# Fitting a minibinder to a Paenibacillus protein, side chain by side chain

A valine sits on a loop of a carbohydrate-binding domain-containing protein from Paenibacillus, where side chains from different helices of a 90-residue minibinder converge on it. All structures and outcomes here are model predictions rather than experimental results.

Target: MTSEANTEEVFSKVTDSPVPRYICRRVPDGEPNWKEAEAAVLADVVTGEAPRYRTQVQACWSERTLYLRFECEDERVVSPYTKRDDPLFEADVVECFIQPGEDGAAYYEFNISPHNIVFDSRIVCEPGKEKLFQPEWDARQLRTTVTYVAEPKRLLVYEAAIAFEDLERAPQPGDCWRINWFRIDEGEDGIRTFDAWSPTGAVNFHVPERFGRFIFEA

Starting binder: MSEEKKIEDEEKLKKLAKAILQAFKDNLSTLNRYFLRQGVSIIQYYIKQFIKYGKKKGVSDEQIKKFAEELEKEIKEALRKKLKKLKNER

Predicted structure:
């Protein structure tokens, strides 16, 4: 009988589990269909345990576009800033990491804030070398919205439309890409949590080896 | 609380702190400059994990708080060393 737990047992071997799989249903251009989309629920990025606040992600795709929806429980009251000295810092951020195909040497990072501020970058990840971050890369056709829903439950809803043209590659039905989704949430206590669709085993999102399997259904 | 229980609890917390500090150092080696802006939040995450698992081991809140403060100092020191190293590489 193991009479003592140590950190190896506490930080269980989440990375020993297979990465998750998502089947992304096809929709007509400009017509995302969230009612038919599978919901992926995020977990603590290190432990895989249920996080303080629930976040789910849904995706669907069309010939030209990947559509994403993050539905984030939010305890903090988000109000429009109307005063000169109001804080402009972000309470939450959601992130999407996309590696087109299973053999790509690069992936793309998209961050969306509650104020709909977008950051994007391209990362070159050759085996055996340090990652090369290209923050100057820009998705020219990215469209995002952020909606705050107060009833019946406080939610931040992020939607994104990502053009495949910006990703250097468009998928075919049945293709598998490597994707991950993240949320950073700051509670009223000022403490941040880090959630992932596919936990990476560390507070680090740049782990393409842990990206989930994202399958484009016909 | 008995002296034997206190010594046993301290040993549990020392092992936990050592492992969390190592996990933080491993985490730190892979961070890019954009994620480093989360450095304080990452420290707070690991301290919260220390407190959570210290409580699961049945250790008193008083002892957990004492060792968490020491762990936080060690984690902050590791972060300072990393940031200084990066500045020196410019």
């Amino acid at each position: 009988m193991t009479s003592e737990a140590n950190t190896e047992e506490v930080f269980s071997k989440v990375t020993d589990s297979p990465v998750p799989r998502y089947i992304c249903r096809r929709v007509p251009d400009g017509e995302p269909n969230w009612k038919e989309a599978e919901a992926a629920v995020l977990a603590d990025v290190v432990t895989g345990e249920a996080p303080r606040y629930r976040t789910q992600v849904q995706a669907c795709w069309s010939e030209r576009t990947l559509y994403l929806r993050f539905e984030c429980e939010d305890e903090r009251v988000v109000s429009p800033y109307t005063k000169r000295d109001d804080p402009l810092f972000e309470a939450d951020v959601v992130e999407c990491f996309i590696q087109p195909g299973e053999d790509g040497a690069a992936y793309y990072e998209f961050n969306i804030s509650p104020h709909n501020i977008v950051f994007d970058s391209r990362i070159v990840c050759e085996p055996g070398k340090e990652k090369l971050f290209q923050p100057e890369w820009d998705a020219r056709q990215l469209r995002t919205t952020v909606t705050y829903v107060a009833e019946p439950k406080r939610l931040l809803v992020y939607e994104a439309a990502i053009a495949f043209e910006d990703l250097e590659r468009a998928p075919q039905p049945g293709d598998c890409w490597r994707i991950n989704w993240f949320r950073i949430d700051e509670g009223e206590d000022g403490i941040r949590t880090f959630d992932a669709w596919s936990p990476t085993g560390a507070v680090n999102f740049h782990v393409p080896e842990r990206f989930g399997r994202f399958i484009f259904e016909a | 609380m008995s002296e034997e229980k206190k010594i046993e609890d301290e040993e549990k917390l020392k092992k936990l702190a050592k492992a969390i500090l190592q996990a933080f150092k491993d985490n730190l080696s892979t961070l890019n400059r954009y994620f480093l802006r989360q450095g304080v939040s990452i420290i707070q995450y690991y301290i919260k994990q220390f407190i959570k698992y210290g409580k699961k081991k049945g250790v008193s809140d008083e002892q957990i708080k004492k060792f968490a403060e020491e762990l936080e100092k060690e984690i902050k020191e590791a972060l300072r060393k990393k940031l200084k190293k990066l500045k020196n590489e410019r």

That valine is target V203, surrounded by binder N27, F35, I42 and Y45. Elsewhere, binder I20 and Q49 rest against target F11. Each candidate is made from the best design so far and compared with it, and its replacements carry forward only if it does better.

## 1. Y45R

Y45R is predicted to destabilize the complex severely. The tyrosine, in helix 3, hydrogen-bonds to target D44 and lies against target V46, F194 and V203. The arginine variant has no reliable bound position, perhaps because a flexible, charged side chain suits this largely nonpolar patch poorly.

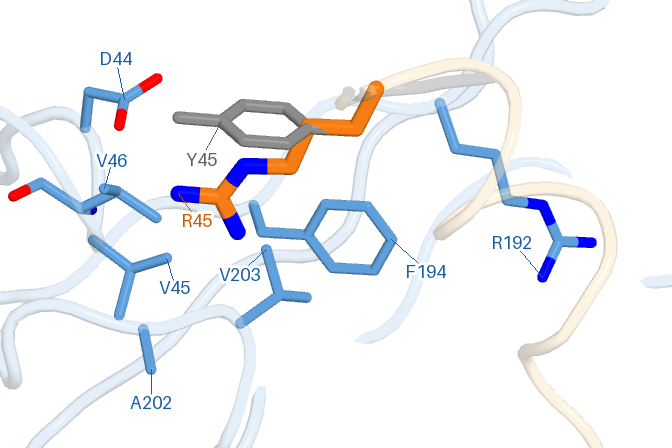
Y45R overlaid on the earlier pose, with the old side chain gray, the new one orange and target residues, including D44, F194 and V203, blue. In every panel, a dashed line is a polar contact in that particular model; the description keeps to bonds found in a majority of the models.

## 2. N27K+F35Y+Y53F

With N27K+F35Y+Y53F, predicted affinity decreases sharply. Binder N27 ordinarily hydrogen-bonds to the backbone of target V203, binder F35 leans on the same loop, and binder Y53 hydrogen-bonds to target E49. The variant cannot be placed with confidence, and no single replacement can be blamed.

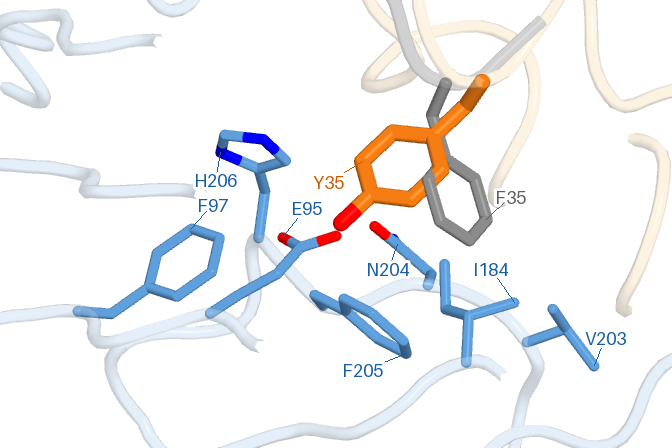
F35Y beside target V203, N204 and F205.

## 3. Y53A

Y53A is predicted to be tolerated, with no real gain. Trimming this helix 3 side chain removes its hydrogen bond to target E49, and binder F35 loses touch with target F205. Both contacts appear dispensable.

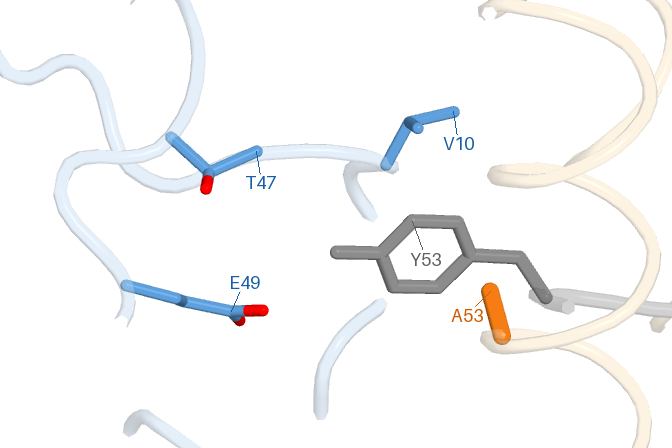
Y53A near target V10, T47 and E49.

## 4. F35Q

F35Q is computed to be favorable and carries forward. In helix 2, a ring lying against target V203, N204 and F205 gives way to an amide that hydrogen-bonds to N204. A polar partner may suit that asparagine better. The gain comes although binder N32 loses contact with target F133, and binder Q38 and S41 with target R192.

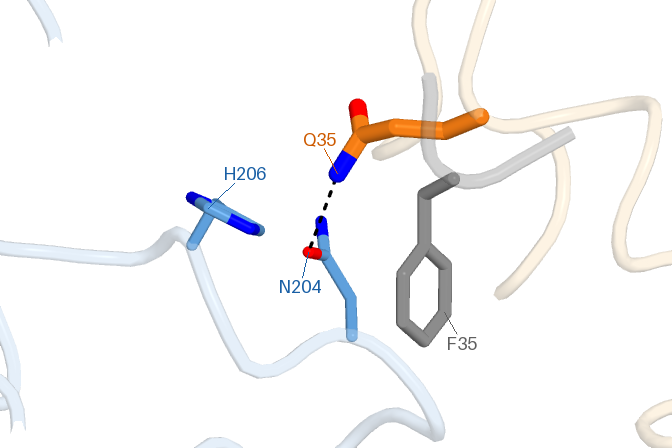
F35Q beside target N204 and H206, with the old binder overlaid on the new pose.

## 5. E89A

E89A leaves predicted affinity about the same. Neither side chain makes lasting contact with the target from this helix 4 position, so the charge probably matters little.

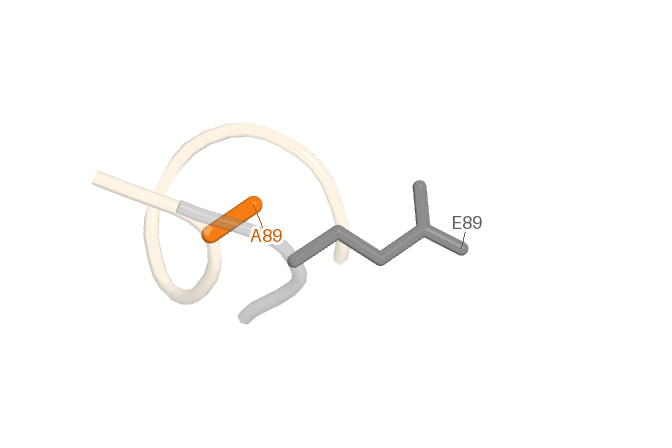
E89A, with the old binder overlaid on the new pose and no target residue close enough to draw.

## 6. E11R+N27G+Y45F

E11R+N27G+Y45F is expected to be a much weaker binder. Binder E11 has no regular partner, but glycine removes the side chain lying against target A202 and V203, and phenylalanine lacks the hydroxyl for bonding to target D44. Either loss could matter, though the new arrangement is uncertain.

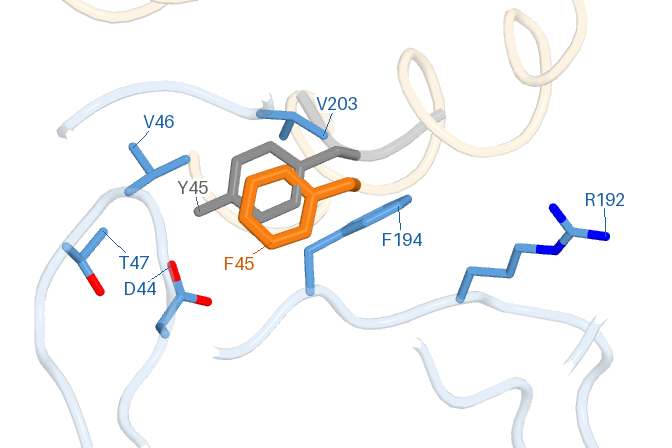
Y45F among target D44, V46, F194 and V203.

## 7. T30V+Q35M+Y45L

T30V+Q35M+Y45L is predicted to be highly damaging. Binder T30 and Q35 both hydrogen-bond to target N204, and their nonpolar replacements give up that side-chain chemistry. Leucine also lacks the ring and hydroxyl of Y45. No convincing complex emerges to tell these effects apart.

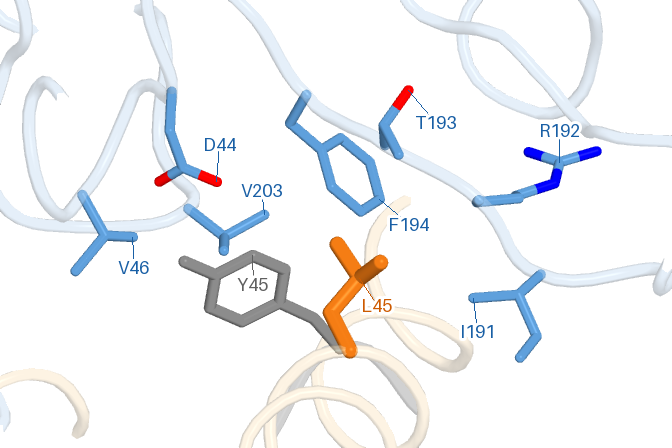
Y45L overlaid on the earlier pose, near target D44, V46 and F194.

## 8. N27S+Y45E+Q49E

For N27S+Y45E+Q49E, predicted affinity decreases steeply. Serine shortens the side chain beside target A202, while glutamates replace residues touching target D44, F194 and F11. Negative charge is plausibly unwelcome beside an aspartate and aromatic rings, but the variant's placement is too doubtful to tell.

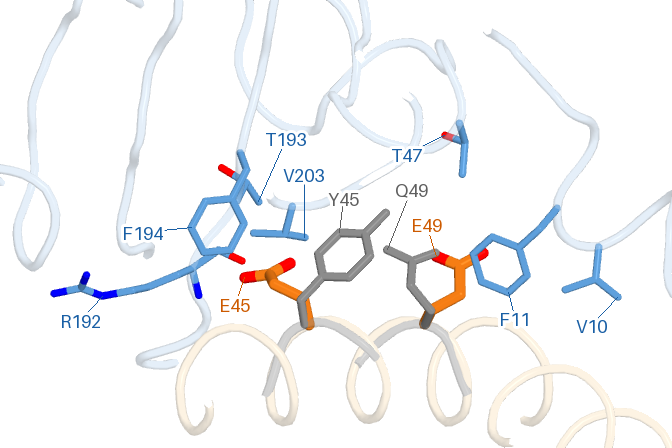
Y45E+Q49E overlaid on the earlier pose, near target F11, F194 and V203.

## 9. E11A+I20T+E70I

E11A+I20T+E70I is predicted to stabilize the complex and becomes the best design so far. In helix 1, threonine keeps the contact that isoleucine makes with target F11. Binder positions 11 and 70 have no steady target partner before or after, so the contacts do not explain the gain.

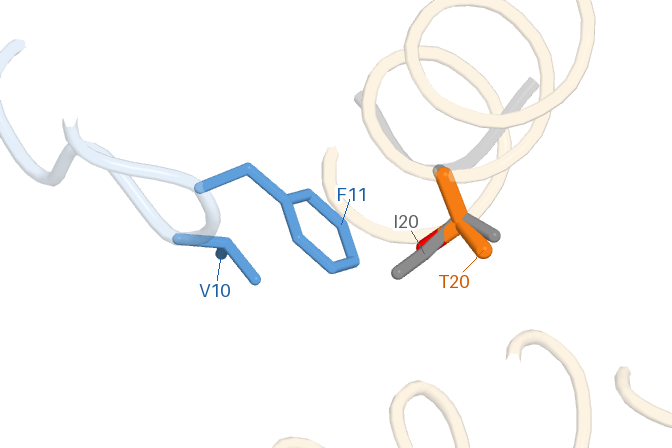
I20T beside target V10 and F11.

## 10. A11M+I42V+Y45F

A11M+I42V+Y45F is computed to be very unfavorable, with no dependable binding geometry. Binder position 11 starts without a target contact, while I42V shrinks a loop residue touching target V203. Both candidates containing Y45F fare badly, which suggests that the hydrogen bond to target D44 matters, although neither isolates it.

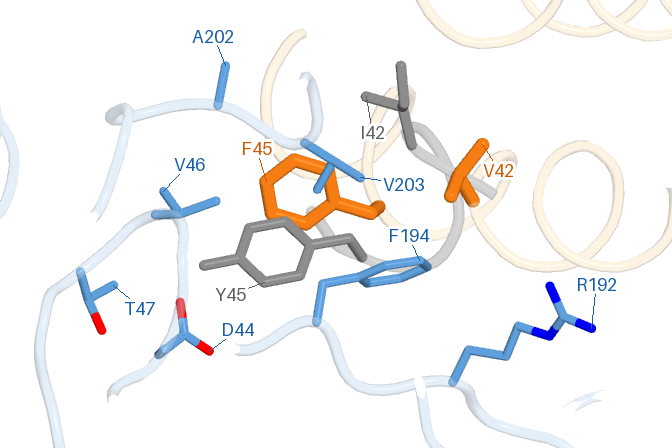
I42V+Y45F near target D44, F194 and V203.

## 11. K12F

K12F is predicted to be neutral and is not kept. The new ring in helix 1 reaches target T7, where lysine has no stable contact, and binder L16 joins it. Extra contact in this region apparently adds little.

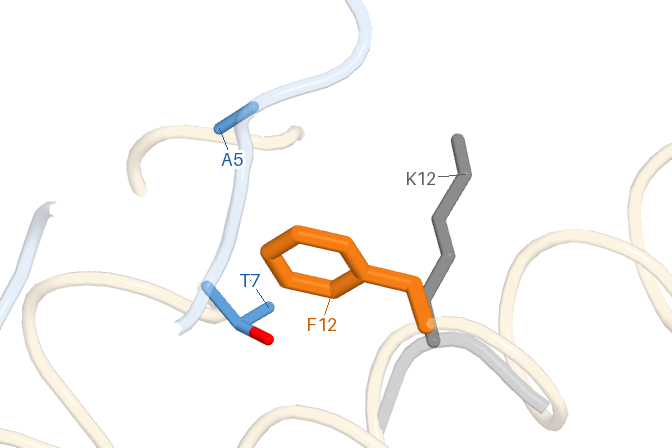
K12F near target A5 and T7.

## 12. N27V

N27V is predicted to destabilize the complex greatly. From helix 1, asparagine fits against target A202 and V203 and hydrogen-bonds to the V203 backbone. Valine's branched, nonpolar side chain cannot make that bond. Its own contacts are unresolved, but this lone replacement suggests that the amide's shape and bonding are important.

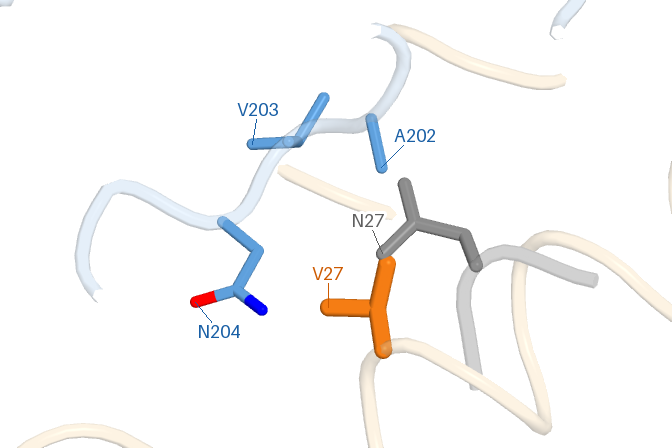
N27V beside target A202, V203 and N204.

## 13. T20V+I42F+K48A

With T20V+I42F+K48A, predicted affinity increases, and all three replacements carry forward. Valine retains the contact with target F11. Phenylalanine at loop position 42 keeps isoleucine's contact with target V203 and also reaches target F194. In helix 3, alanine rests on target I191 and removes a positive charge near target R52. Better nonpolar packing and less repulsion may both contribute.

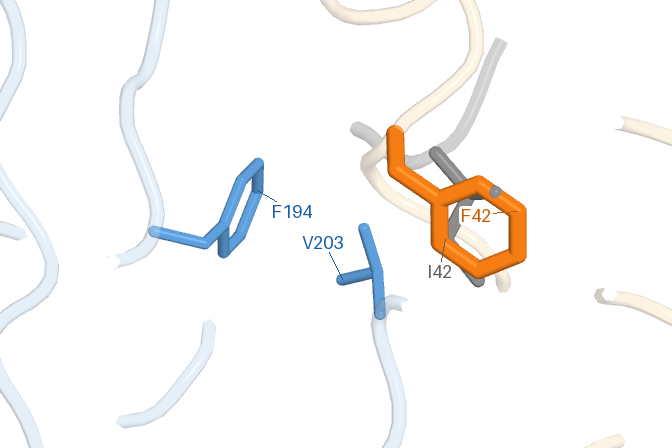
I42F beside target F194 and V203.

## 14. L31F+Y34L+Y53F

L31F+Y34L+Y53F is expected to be a weaker binder. Positions 31 and 34 still touch target N204 and F133, respectively. Binder F53 lies against target V10, F11 and E49 but loses tyrosine's hydrogen bond to E49. Since Y53A is tolerated in an earlier design, a likelier cause may be another change seen here: binder F42 loses contact with target F194.

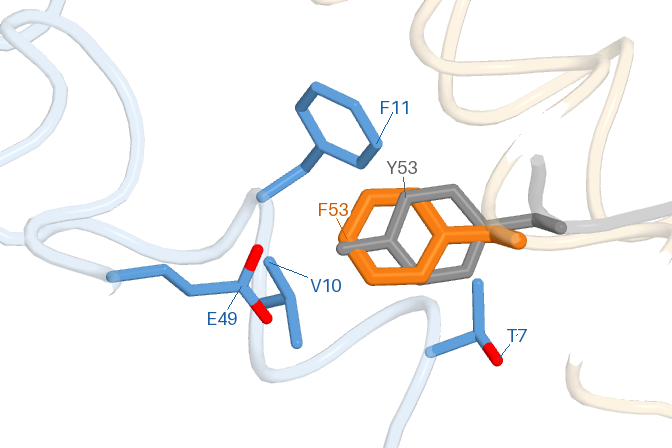
Y53F near target V10, F11 and E49.

## 15. L16Y+N27Y+L31T

L16Y+N27Y+L31T is predicted to be severely damaging. Binder L16 has no consistent partner, whereas N27 and L31 lie along the target loop from A202 to N204. A bulky ring at 27 could crowd that loop and forfeit the backbone hydrogen bond, though there is no trustworthy structure to confirm it.

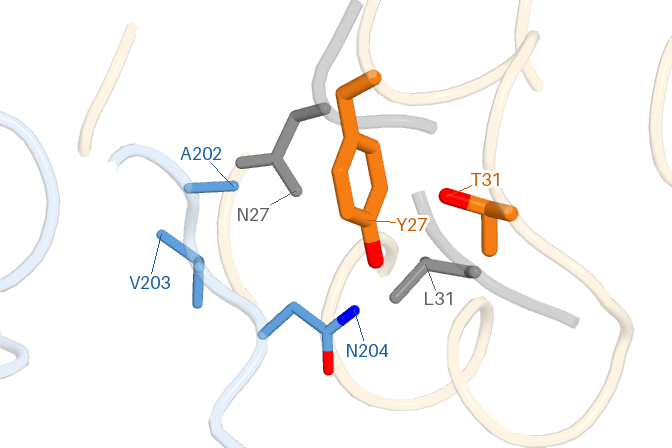
N27Y+L31T overlaid on the earlier pose, beside target A202, V203 and N204.

## 16. A23L

A23L is computed to make little difference, so alanine stays. Both side chains touch target F11 from helix 1, suggesting that there is room for extra bulk but no reward for it.

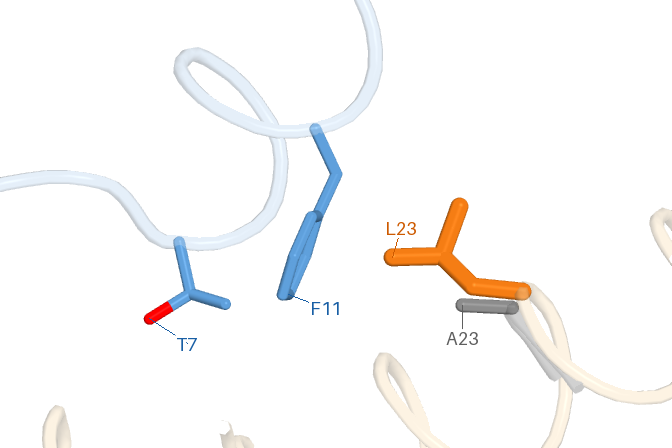
A23L near target T7 and F11.

## 17. Y34E+Q38F+Y46I

Y34E+Q38F+Y46I is computed to be strongly unfavorable. In the best design so far, these binder positions meet target F133, F89 and F11, respectively. Adding charge beside one ring and reshaping the partners of the others may spoil the fit, but how this variant would sit is unclear.

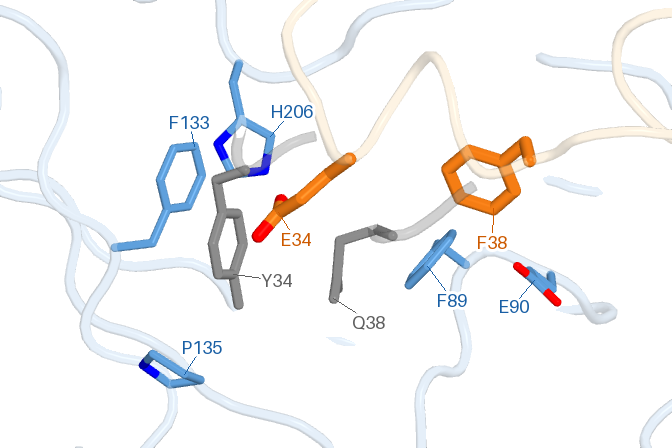
Y34E+Q38F overlaid on the earlier pose, near target F89, E90 and F133.

## 18. R33S+Q35S+Q49N

R33S+Q35S+Q49N is expected to be a far weaker binder. R33 only grazes target E130, while Q35 rests on target F133 and hydrogen-bonds to target N204. Neither serine holds a contact, though binder position 49 still touches target F11. Lost reach at 35 is a plausible cause, but it is not tested alone.

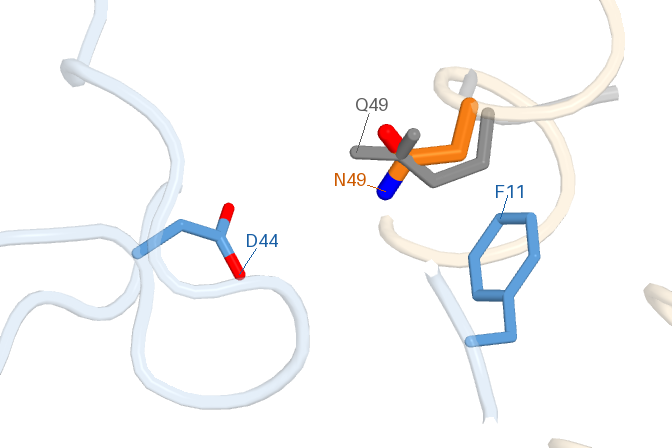
Q49N near target F11 and D44.

## The best design

Candidate 13 is the best overall and is expected to be a much stronger binder than the start, with a confidently modelled interface. Its net replacements are E11A+I20V+F35Q+I42F+K48A+E70I.

Final binder: MSEEKKIEDEAKLKKLAKAVLQAFKDNLSTLNRYQLRQGVSFIQYYIAQFIKYGKKKGVSDEQIKKFAEILEKEIKEALRKKLKKLKNER

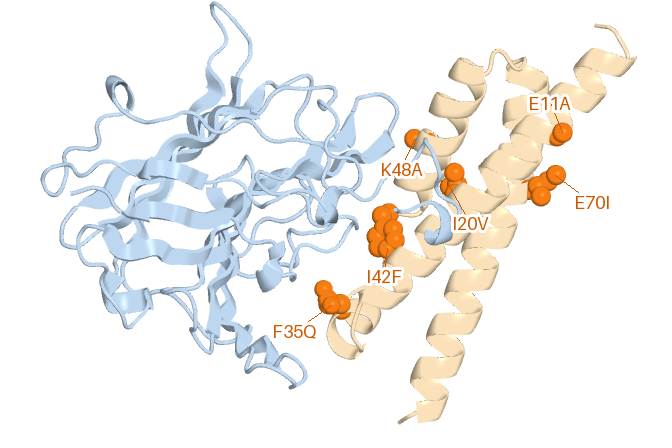
The final complex, with the target pale blue, the binder pale orange and side chains that differ from the start as orange spheres.

## What this target wants

The predictions favor a binder that combines hydrogen bonds and close packing around target V203. The clearest preferences are asparagine at binder position 27, bonding to that valine's backbone, and tyrosine at 45, bonding to target D44 while covering target V46, F194 and V203. Every candidate that alters either fares far worse. At 35, glutamine is preferred to phenylalanine, apparently because it can bond to target N204.

With less certainty, since they arrive together, the predictions favor an aromatic ring at 42 against target F194, a small uncharged residue at 48, and valine at 20 against target F11. Grouped replacements also argue for keeping binder T30 and L31 beside target N204, and binder Y34, Q38 and Y46 against the target's aromatic rings.

The changes to avoid are charge at 45, loss of the amide at 27 and, probably, a short side chain at 35. Extra bulk at 12 or 23 brings no predicted benefit, and neither does trimming 53 or 89.